Engineer: The surface our antibody Fv covers on the target, an antitoxin, is made of helices and their neighboring loops, with a hydrophobic patch beside a cluster of charged side chains.

The target sequence is: MKERIISNPDICGGEPCIKGTRIPVHIILSHLAAGDDFDIILKNFPGITIEDIKACLEYASYLATEKEISIS

The starting design is: VH: QVQLQQSGPELVRPGVSVKISCKGSGHTNTYSGLHWVRQSHVKSLEWIGVINLGFGTTNYNQRFKGKATMTVDKSSSTAYLELARLTSEDSAIYYCSRFEYVNKEENYYWGQGTTLTVSS VL: DIMLTQSPLSLPVSLGDQASISCRSSQGLLNVEGKYDLEWYLQKPGQSPKLLIYKASNRVSGVPDRFSGSGSGTDFILKISRVEAEDLGVYYCFQSRENPYTFGGGTKLEIK

Predicted structure:
């Protein structure tokens, strides 16, 4: 399995980011939540692919099962 | 209202570099793609590349790699285009164009243009 | 590179006439969402280009409804139902489907 999301303390303060970029997963997710389609995100974020956007969604799906994530 | 203000005209000799600025205001998305385009009498409109204003990621037209360098200063909302090793063929009007997607509507807002004249 | 071929290069009209401008792409422009990455711009004399139509057929707010875009595959048309003096200028099609993004050669709309 290709790992497209990485966390590195020296990159984005340890936030999960798209590998090879400094773009945090939550930035991509916030654009999707605001109603941007994949083509709009690709148009605004040169250097990322559809697979990177899908990886952000997979990461969020994984986090949704984590006990340590609280939603008040 | 999105507004883009570009730096003033440049008259330079061949072989030097120049840096053109594009300052934005009135925008709603700080992670927009910003495009650079040039227009000459000979080749008309040519796309140079796009830069993400939030993260500085880029795509360049292959023809401008080595000639053009795009950067952004997030604190001042200013994008820059640097052009190296200028020749008379680089004389053109250079535009910045900012992509915006608001309320399911796309738009591109253009700066007023920066005229570059390269003369011997 | 995707080449965009516009016709005609010059289009003289009388005020009130219908005008049609063609843009033919060397490749399909359909994107990942099933929409065409084809835009139409108007550049009036002494001004920067201004977007009229995006995704082949969507008119930007504030653009008069006499402007319409259509087409599919590789063939696209911009129509102006009743030309007004303010429509004078050069029209460009533009594709953002594939790097390098490219412009058509332009169509100059001239009032007779």
């Amino acid at each position: 399995m290709k790992e497209r999301i990485i966390s590195n303390p020296d990159i984005c303060g340890g936030e999960p980011c798209i590998k090879g970029t400094r773009i945090p997963v939550h930035i991509i997710l916030s654009h999707l939540a605001a109603g941007d389609d994949f083509d709009i995100i690709l148009k605004n974020f040169p250097g990322i692919t559809i697979e990177d956007i899908k990886a952000c969604l997979e990461y969020a799906s994984y986090l949704a099962t984590e006990k340590e994530i609280s939603i008040s | 209202q999105v507004q883009l203000q570009q730096s003033g005209p440049e008259l330079v000799r061949p072989g030097v570099s120049v840096k053109i600025s594009c300052k934005g205001s009135g925008h709603t998305n700080t992670y927009s793609g910003l495009h650079w385009v040039r227009q000459s009498h000979v080749k008309s409109l040519e796309w140079i590349g796009v830069i993400n204003l939030g993260f500085g990621t880029t795509n360049y037209n292959q023809r401008f790699k080595g000639k053009a360098t795009m950067t952004v200063d997030k604190s001042s909302s200013t994008a820059y285009l640097e052009l190296a090793r200028l020749t008379s063929e680089d004389s053109a009007i250079y535009y910045c164009s900012r992509f915006e997607y608001v309320n399911k509507e796309e738009n591109y807002y253009w700066g007023q243009g920066t005229t570059l004249t390269v003369s011997s | 590179d995707i080449m965009l071929t516009q016709s005609p290069l010059s289009l003289p009209v009388s005020l009130g006439d219908q005008a049609s401008i063609s843009c033919r792409s060397s490749q399909g422009l359909l994107n990942v969402e099933g929409k065409y990455d084809l835009e139409w711009y108007l550049q009036k004399p002494g001004q920067s280009p201004k977007l009229l139509i995006y995704k082949a057929s969507n008119r930007v707010s504030g653009v008069p409804d006499r402007f319409s875009g259509s087409g599919s595959g590789t063939d696209f048309i911009l129509k102006i139902s009743r030309v007004e003096a303010e429509d004078l200028g050069v029209y460009y099609c533009f594709q953002s489907r594939e790097n390098p993004y490219t412009f058509g050669g332009g169509t100059k709309l001239e009032i007779k």

How should I read the results?

Analyst: All structures and binding effects here are computed predictions, not laboratory measurements. H: and L: mark the binder's heavy and light chains, each numbered sequentially. Unprefixed residues belong to the target, so H31 is a target histidine.

Engineer: What does H:S32R do, in CDR-H1?

Analyst: The serine only grazes N44. The mutation is predicted to be deleterious. Arginine forms a salt bridge with D36, but H:V50 and H:N52 lose their packing against P46, and H:F99 leaves K43. Accommodating the long side chain may cost more than the bridge returns.

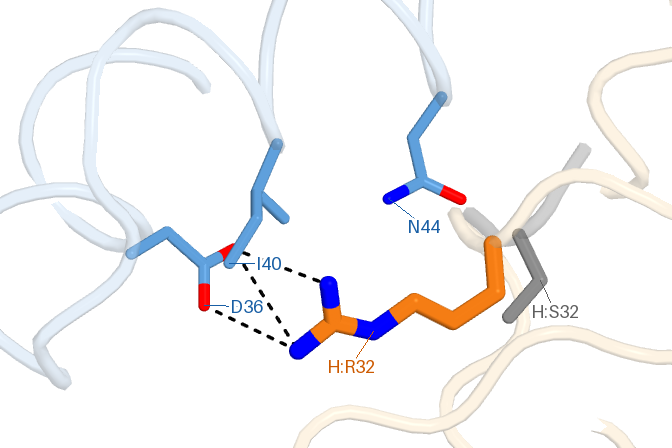
H:S32R is shown with D36, I40 and N44, the old side chain in gray, the new in orange and target residues in blue. The close-ups each come from a single predicted structure, whose polar contacts are dashed; the text follows the consensus of the predictions, so the two can differ.

Engineer: What about H:T30D, H:T57I and L:E33Y together?

Analyst: H:T30 has no steady contact, while H:T57 and L:E33 hydrogen-bond to the backbones of P46 and F38, respectively. By the model, this variant is far less likely to bind. Isoleucine rests against T21 and I23, and tyrosine against F38, but this packing apparently cannot replace the two lost hydrogen bonds.

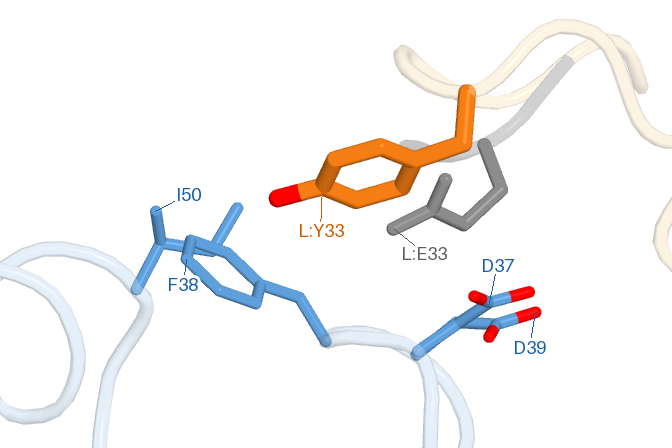
L:E33Y is shown with D37, F38, D39 and I50.

Engineer: And H:G33A?

Analyst: This CDR-H1 glycine hydrogen-bonds through its backbone to N44. Alanine is predicted to be beneficial and is carried forward. It packs against N44 in place of that bond, and H:T57 gains contact with T21. The methyl group probably fills a small gap.

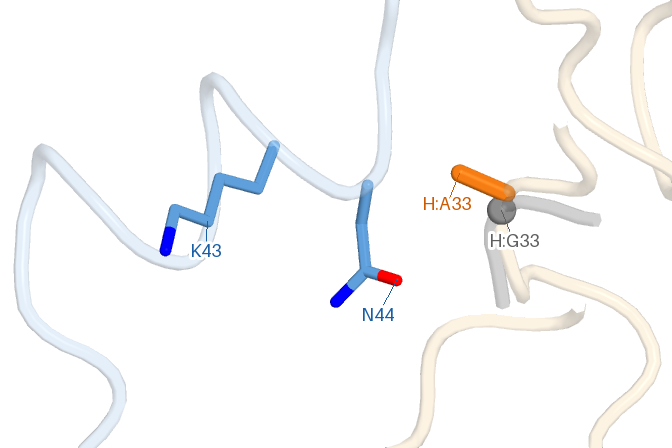
H:G33A is shown with K43 and N44.

Engineer: What happens on adding H:Y31N, H:F99E and L:K35N?

Analyst: H:Y31 lies against I27, H31 and F45, H:F99 in CDR-H3 covers I40, K43 and N44, and L:K35 pairs with D37. The combination is predicted to be deleterious. H:N31 hydrogen-bonds to H31, but the glutamate hardly reaches N44 and the D37 salt bridge disappears. Uncovering the helix around I40 is a plausible cause.

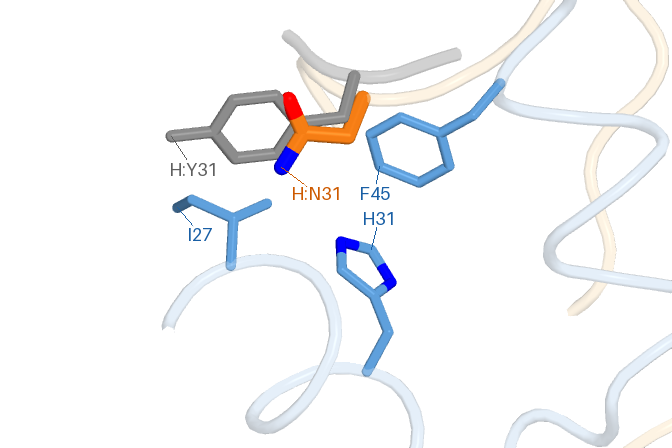
H:Y31N is shown with I27, H31 and F45.

Engineer: How does H:T57R fare alone?

Analyst: This CDR-H2 threonine touches T21 and bonds to the P46 backbone. The model makes the variant less likely to bind. Arginine keeps both contacts and adds a hydrogen bond to the G20 backbone, while H:N59 loses P46. That loss, or the cost of ordering a flexible side chain, may outweigh the extra bond.

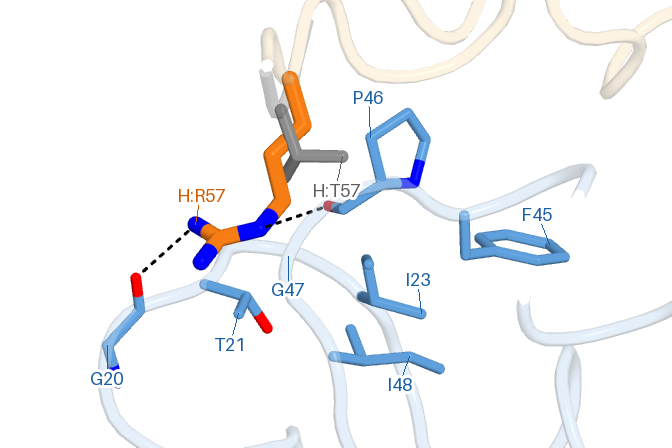
H:T57R is shown with target residues including G20, T21 and P46.

Engineer: Suppose H:Y31N comes with H:T58S and L:N31S.

Analyst: The tyrosine covers I27, H31 and F45, H:T58 skims P46 and G47, and L:N31 hydrogen-bonds to D39. This set is predicted to be beneficial and joins H:G33A in the best design so far. H:N31 gives up I27 but bonds to H31, L:S31 keeps the D39 bond, and L:E33 gains packing against F38. A polar partner may suit the histidine, though H:Y31N also appears in a losing variant and cannot take sole credit.

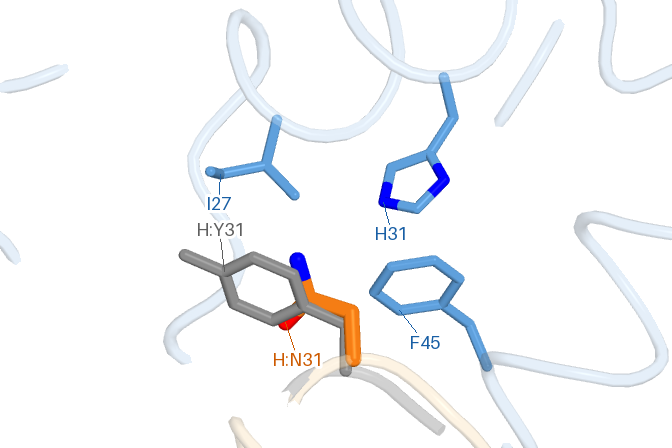
H:Y31N is shown with I27, H31 and F45.

Engineer: From there, what does H:F99L do?

Analyst: The ring spans I40, K43 and N44. Replacing it is predicted to be strongly deleterious. Leucine makes no lasting contact, and H:E106 loses both I40 and its salt bridge to K43. Hydrophobicity alone seems insufficient: the ring's reach and flat face probably seat CDR-H3 against the helix.

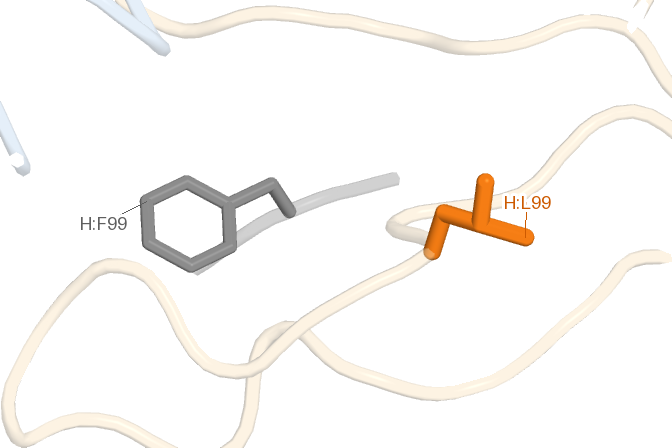
H:F99L is shown with the old binder laid onto the new pose and no target residue near enough to draw.

Engineer: What of H:F55N, H:Y108L and L:S96Y?

Analyst: H:F55 in CDR-H2 nestles among R22, I23, P24, I27 and F45, while the other two only brush K43. Binding becomes far less likely, by the model. The complex is too uncertain to read new contacts from, so the loss of the ring from that largely hydrophobic patch is only a suspected cause.

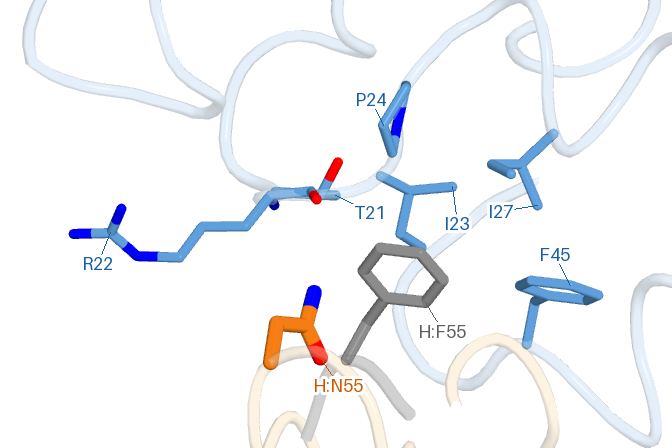
H:F55N is shown with T21, R22, I23, P24, I27 and F45.

Engineer: And H:N31Y with H:T57N and L:E33D?

Analyst: The existing residues hydrogen-bond to H31, the P46 backbone and the F38 backbone, respectively. The variant is predicted to be deleterious. Tyrosine regains I27, but all three bonds go. The shorter aspartate also sits near D37 and D39, so it probably suffers repulsion without a compensating bond.

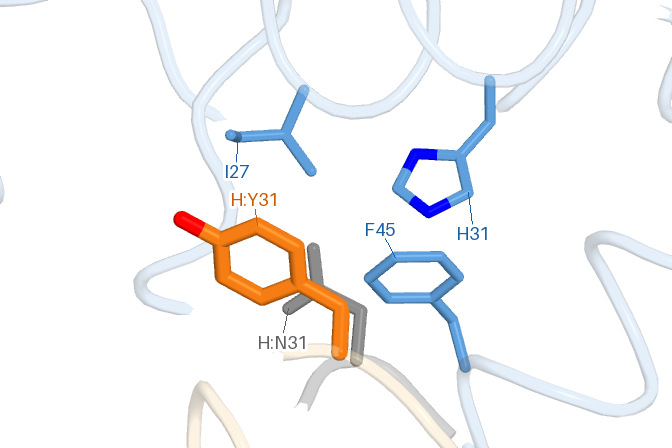
H:N31Y is shown with I27, H31 and F45.

Engineer: How about three isoleucines, H:S32I, H:V50I and H:F99I?

Analyst: H:S32 grazes N44, H:V50 rests on P46, and H:F99 covers I40, K43 and N44. The prediction is strongly deleterious. H:I32 packs against N44 and H:I50 keeps P46, but H:I99 has no stable contact and H:E106 again loses I40 and K43. The resemblance to H:F99L points to the missing ring.

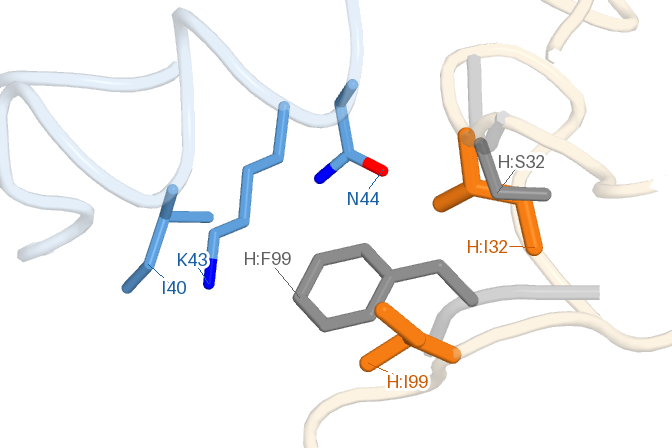
H:F99I and H:S32I are shown with I40, K43 and N44.

Engineer: What follows from H:N31Y, H:S58E and H:Y101L?

Analyst: H:N31 bonds to H31, H:S58 skims P46 and G47, and H:Y101 in CDR-H3 leans on D36 and I40. This variant is less likely to bind, by the model. The glutamate stays peripheral, the H31 bond disappears, and leucine holds I40 but not D36. Either loss could be responsible.

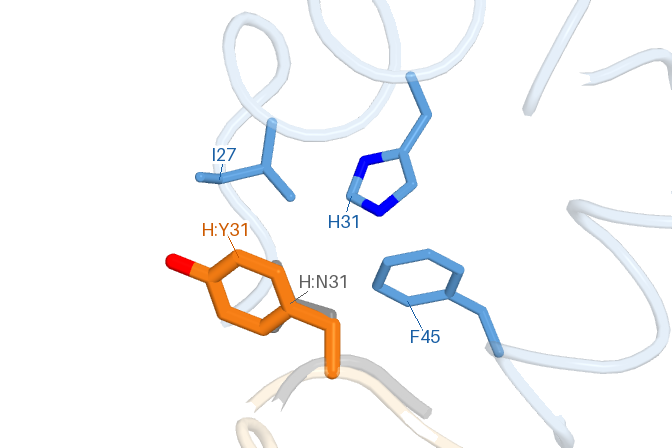
H:N31Y is shown with I27, H31 and F45.

Engineer: Take H:N52T, H:N59L and L:K35N.

Analyst: H:N52 bonds to the N44 backbone and touches F45 and P46, H:N59 also meets P46, and L:K35 now just brushes D39. Together the mutations are predicted to be deleterious. Threonine keeps the bond and L:N35 gains one to D39, but neither new heavy-chain residue packs against P46. H:F55 loses R22 and H:T57 loses T21 and I23, suggesting that CDR-H2 sits less snugly.

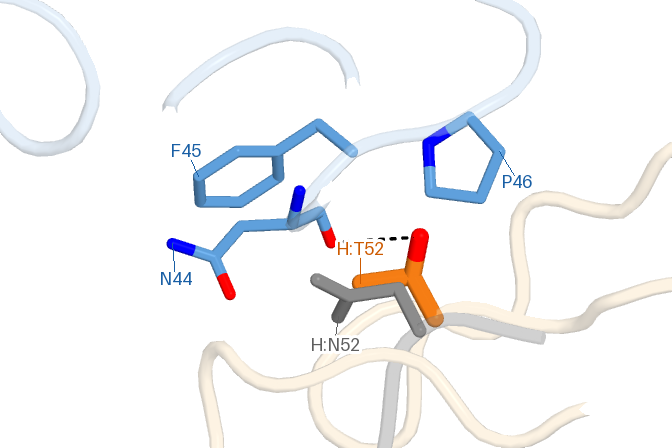
H:N52T is shown with N44, F45 and P46.

Engineer: What about H:F55P, H:S58T and L:K55H?

Analyst: H:F55 covers the patch around I23 and F45, H:S58 is marginal, and L:K55 forms a salt bridge with D39. The model rates this variant far less likely to bind. Proline retains only F45, the bridge goes, and H:T57 loses its backbone bond to P46. Besides covering less surface, proline may distort the loop.

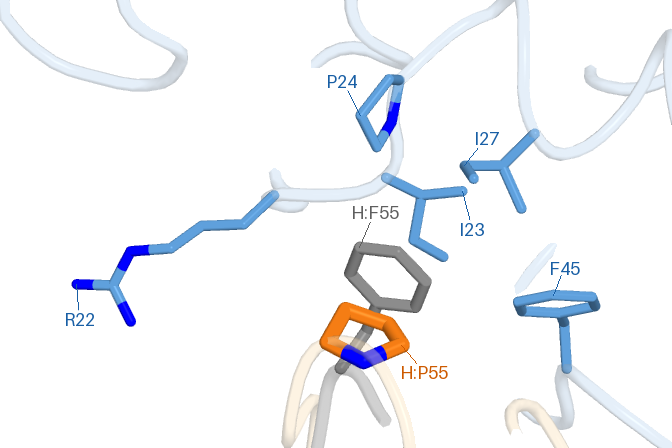
H:F55P is shown with R22, I23, P24, I27 and F45.

Engineer: And H:N29S, H:A33G and H:T57G?

Analyst: H:N29 has no regular partner, H:A33 rests on N44, and H:T57 engages T21, I23 and the P46 backbone. These mutations are predicted to be deleterious. H:G33 recovers its backbone bond to N44, but H:G57 scarcely meets P46. The glycines remove packing and may loosen both loops.

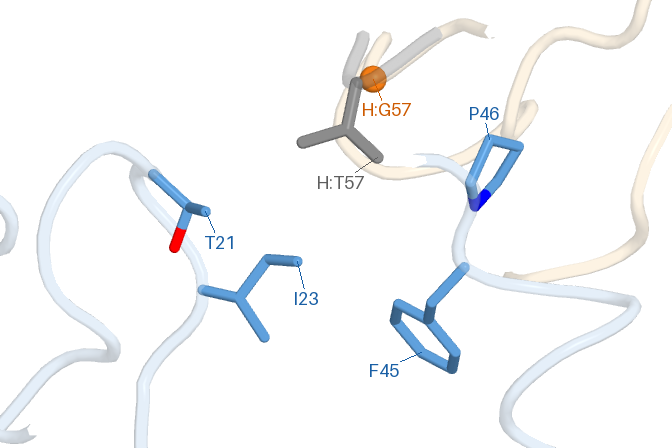
H:T57G is shown with T21, I23, F45 and P46.

Engineer: How do H:N59G, H:Y101M and H:E106A fare?

Analyst: H:N59 touches P46, H:Y101 covers D36 and I40, and H:E106 meets I40 and pairs with K43. A strongly deleterious effect is predicted. Glycine hardly reaches P46, methionine keeps only I40, and alanine has no steady contact. L:S96 gains a hydrogen bond to K43, probably a poor substitute for the lost salt bridge and packing.

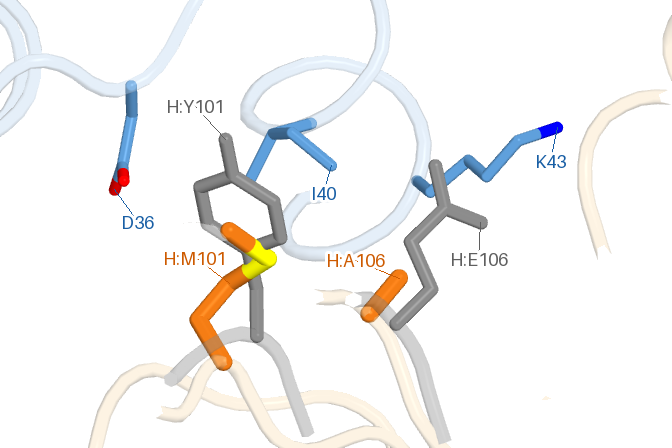
H:Y101M and H:E106A are shown with D36, I40 and K43.

Engineer: What do H:G54E, H:G56E and H:N59L do?

Analyst: Neither CDR-H2 glycine has a steady target contact, and H:N59 touches P46. By the model, this variant is more likely to bind, and it becomes the best design so far. Leucine covers both P46 and G47, which may help, although it makes no such packing in the losing variant with H:N52T. The glutamates find no lasting partner, so contacts do not explain any part they play.

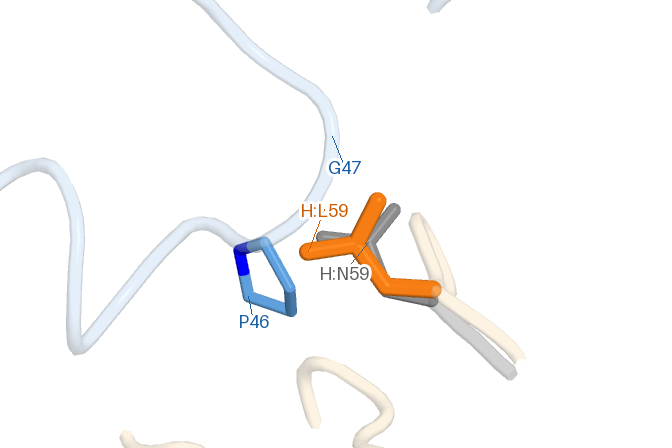
H:N59L is shown with P46 and G47.

Engineer: On that design, what about H:N31D, H:F55N and H:T57S?

Analyst: H:N31 bonds to H31, H:F55 covers the hydrophobic patch, and H:T57 touches T21 and I23 while bonding to P46. The set is predicted to be deleterious. Both hydrogen bonds survive, but H:N55 keeps only I23 and serine loses the threonine's packing. Reduced nonpolar contact is the likely reason.

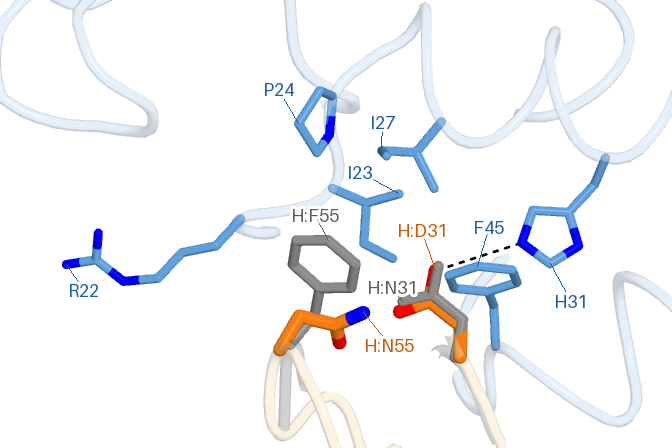
H:F55N and H:N31D are shown with R22, I23, P24, I27, H31 and F45.

Engineer: And H:V50M, L:S31V and L:K35Y?

Analyst: H:V50 rests on P46, L:S31 hydrogen-bonds to D39, and L:K35 grazes D39. Binding is less likely, by the model. Methionine extends to K43 and tyrosine packs against D39, but valine cannot keep the serine's bond, and H:L59 loses P46 and G47. The larger methionine may crowd the leucine away.

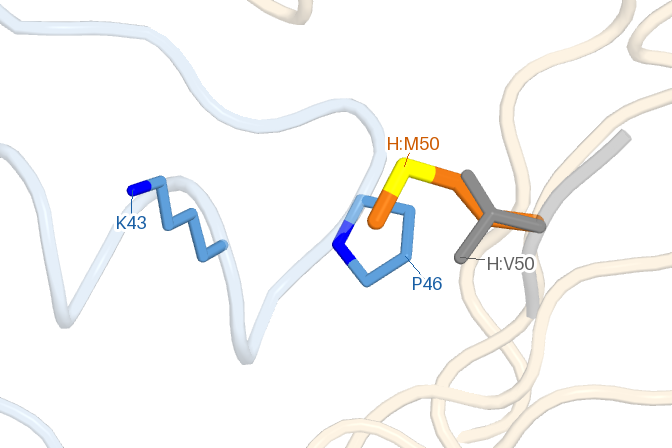
H:V50M is shown with K43 and P46.

Engineer: Which design is best overall?

Analyst: The one carrying H:Y31N, H:G33A, H:G54E, H:G56E, H:T58S, H:N59L and L:N31S. By the model, it is far more likely to bind than the start, and its interface is confidently predicted.

Its sequence is: VH: QVQLQQSGPELVRPGVSVKISCKGSGHTNTNSALHWVRQSHVKSLEWIGVINLEFETSLYNQRFKGKATMTVDKSSSTAYLELARLTSEDSAIYYCSRFEYVNKEENYYWGQGTTLTVSS VL: DIMLTQSPLSLPVSLGDQASISCRSSQGLLSVEGKYDLEWYLQKPGQSPKLLIYKASNRVSGVPDRFSGSGSGTDFILKISRVEAEDLGVYYCFQSRENPYTFGGGTKLEIK

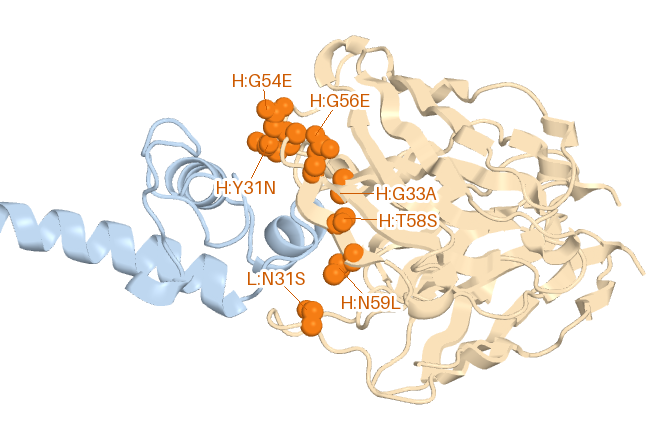
The whole final complex is shown with the target pale blue, the binder pale orange and side chains that differ from the start as orange spheres.

Engineer: So what does this target want from a binder?

Analyst: The predictions favor two aromatic anchors: H:F99 against the helix bearing K43 and N44, and H:F55 on the patch around I23 and F45. Between them, they favor a small alanine at H:33 and a threonine at H:57 that both packs and bonds to the target backbone. Single mutations support the choices at H:33, H:57 and H:99, while the case for H:F55 comes from combined changes.

Combined changes also suggest asparagine at H:31 for the histidine, H:N52 for the N44 backbone, H:V50 and H:L59 around P46, and H:Y101 over D36 and I40. In the charged region, the predictions favor keeping H:E106 opposite K43, L:S31 and L:K55 at D39, and L:E33 within reach of the F38 backbone. They disfavor replacing the anchor rings, placing arginine at H:32 or H:57, and trading backbone hydrogen bonds for extra bulk.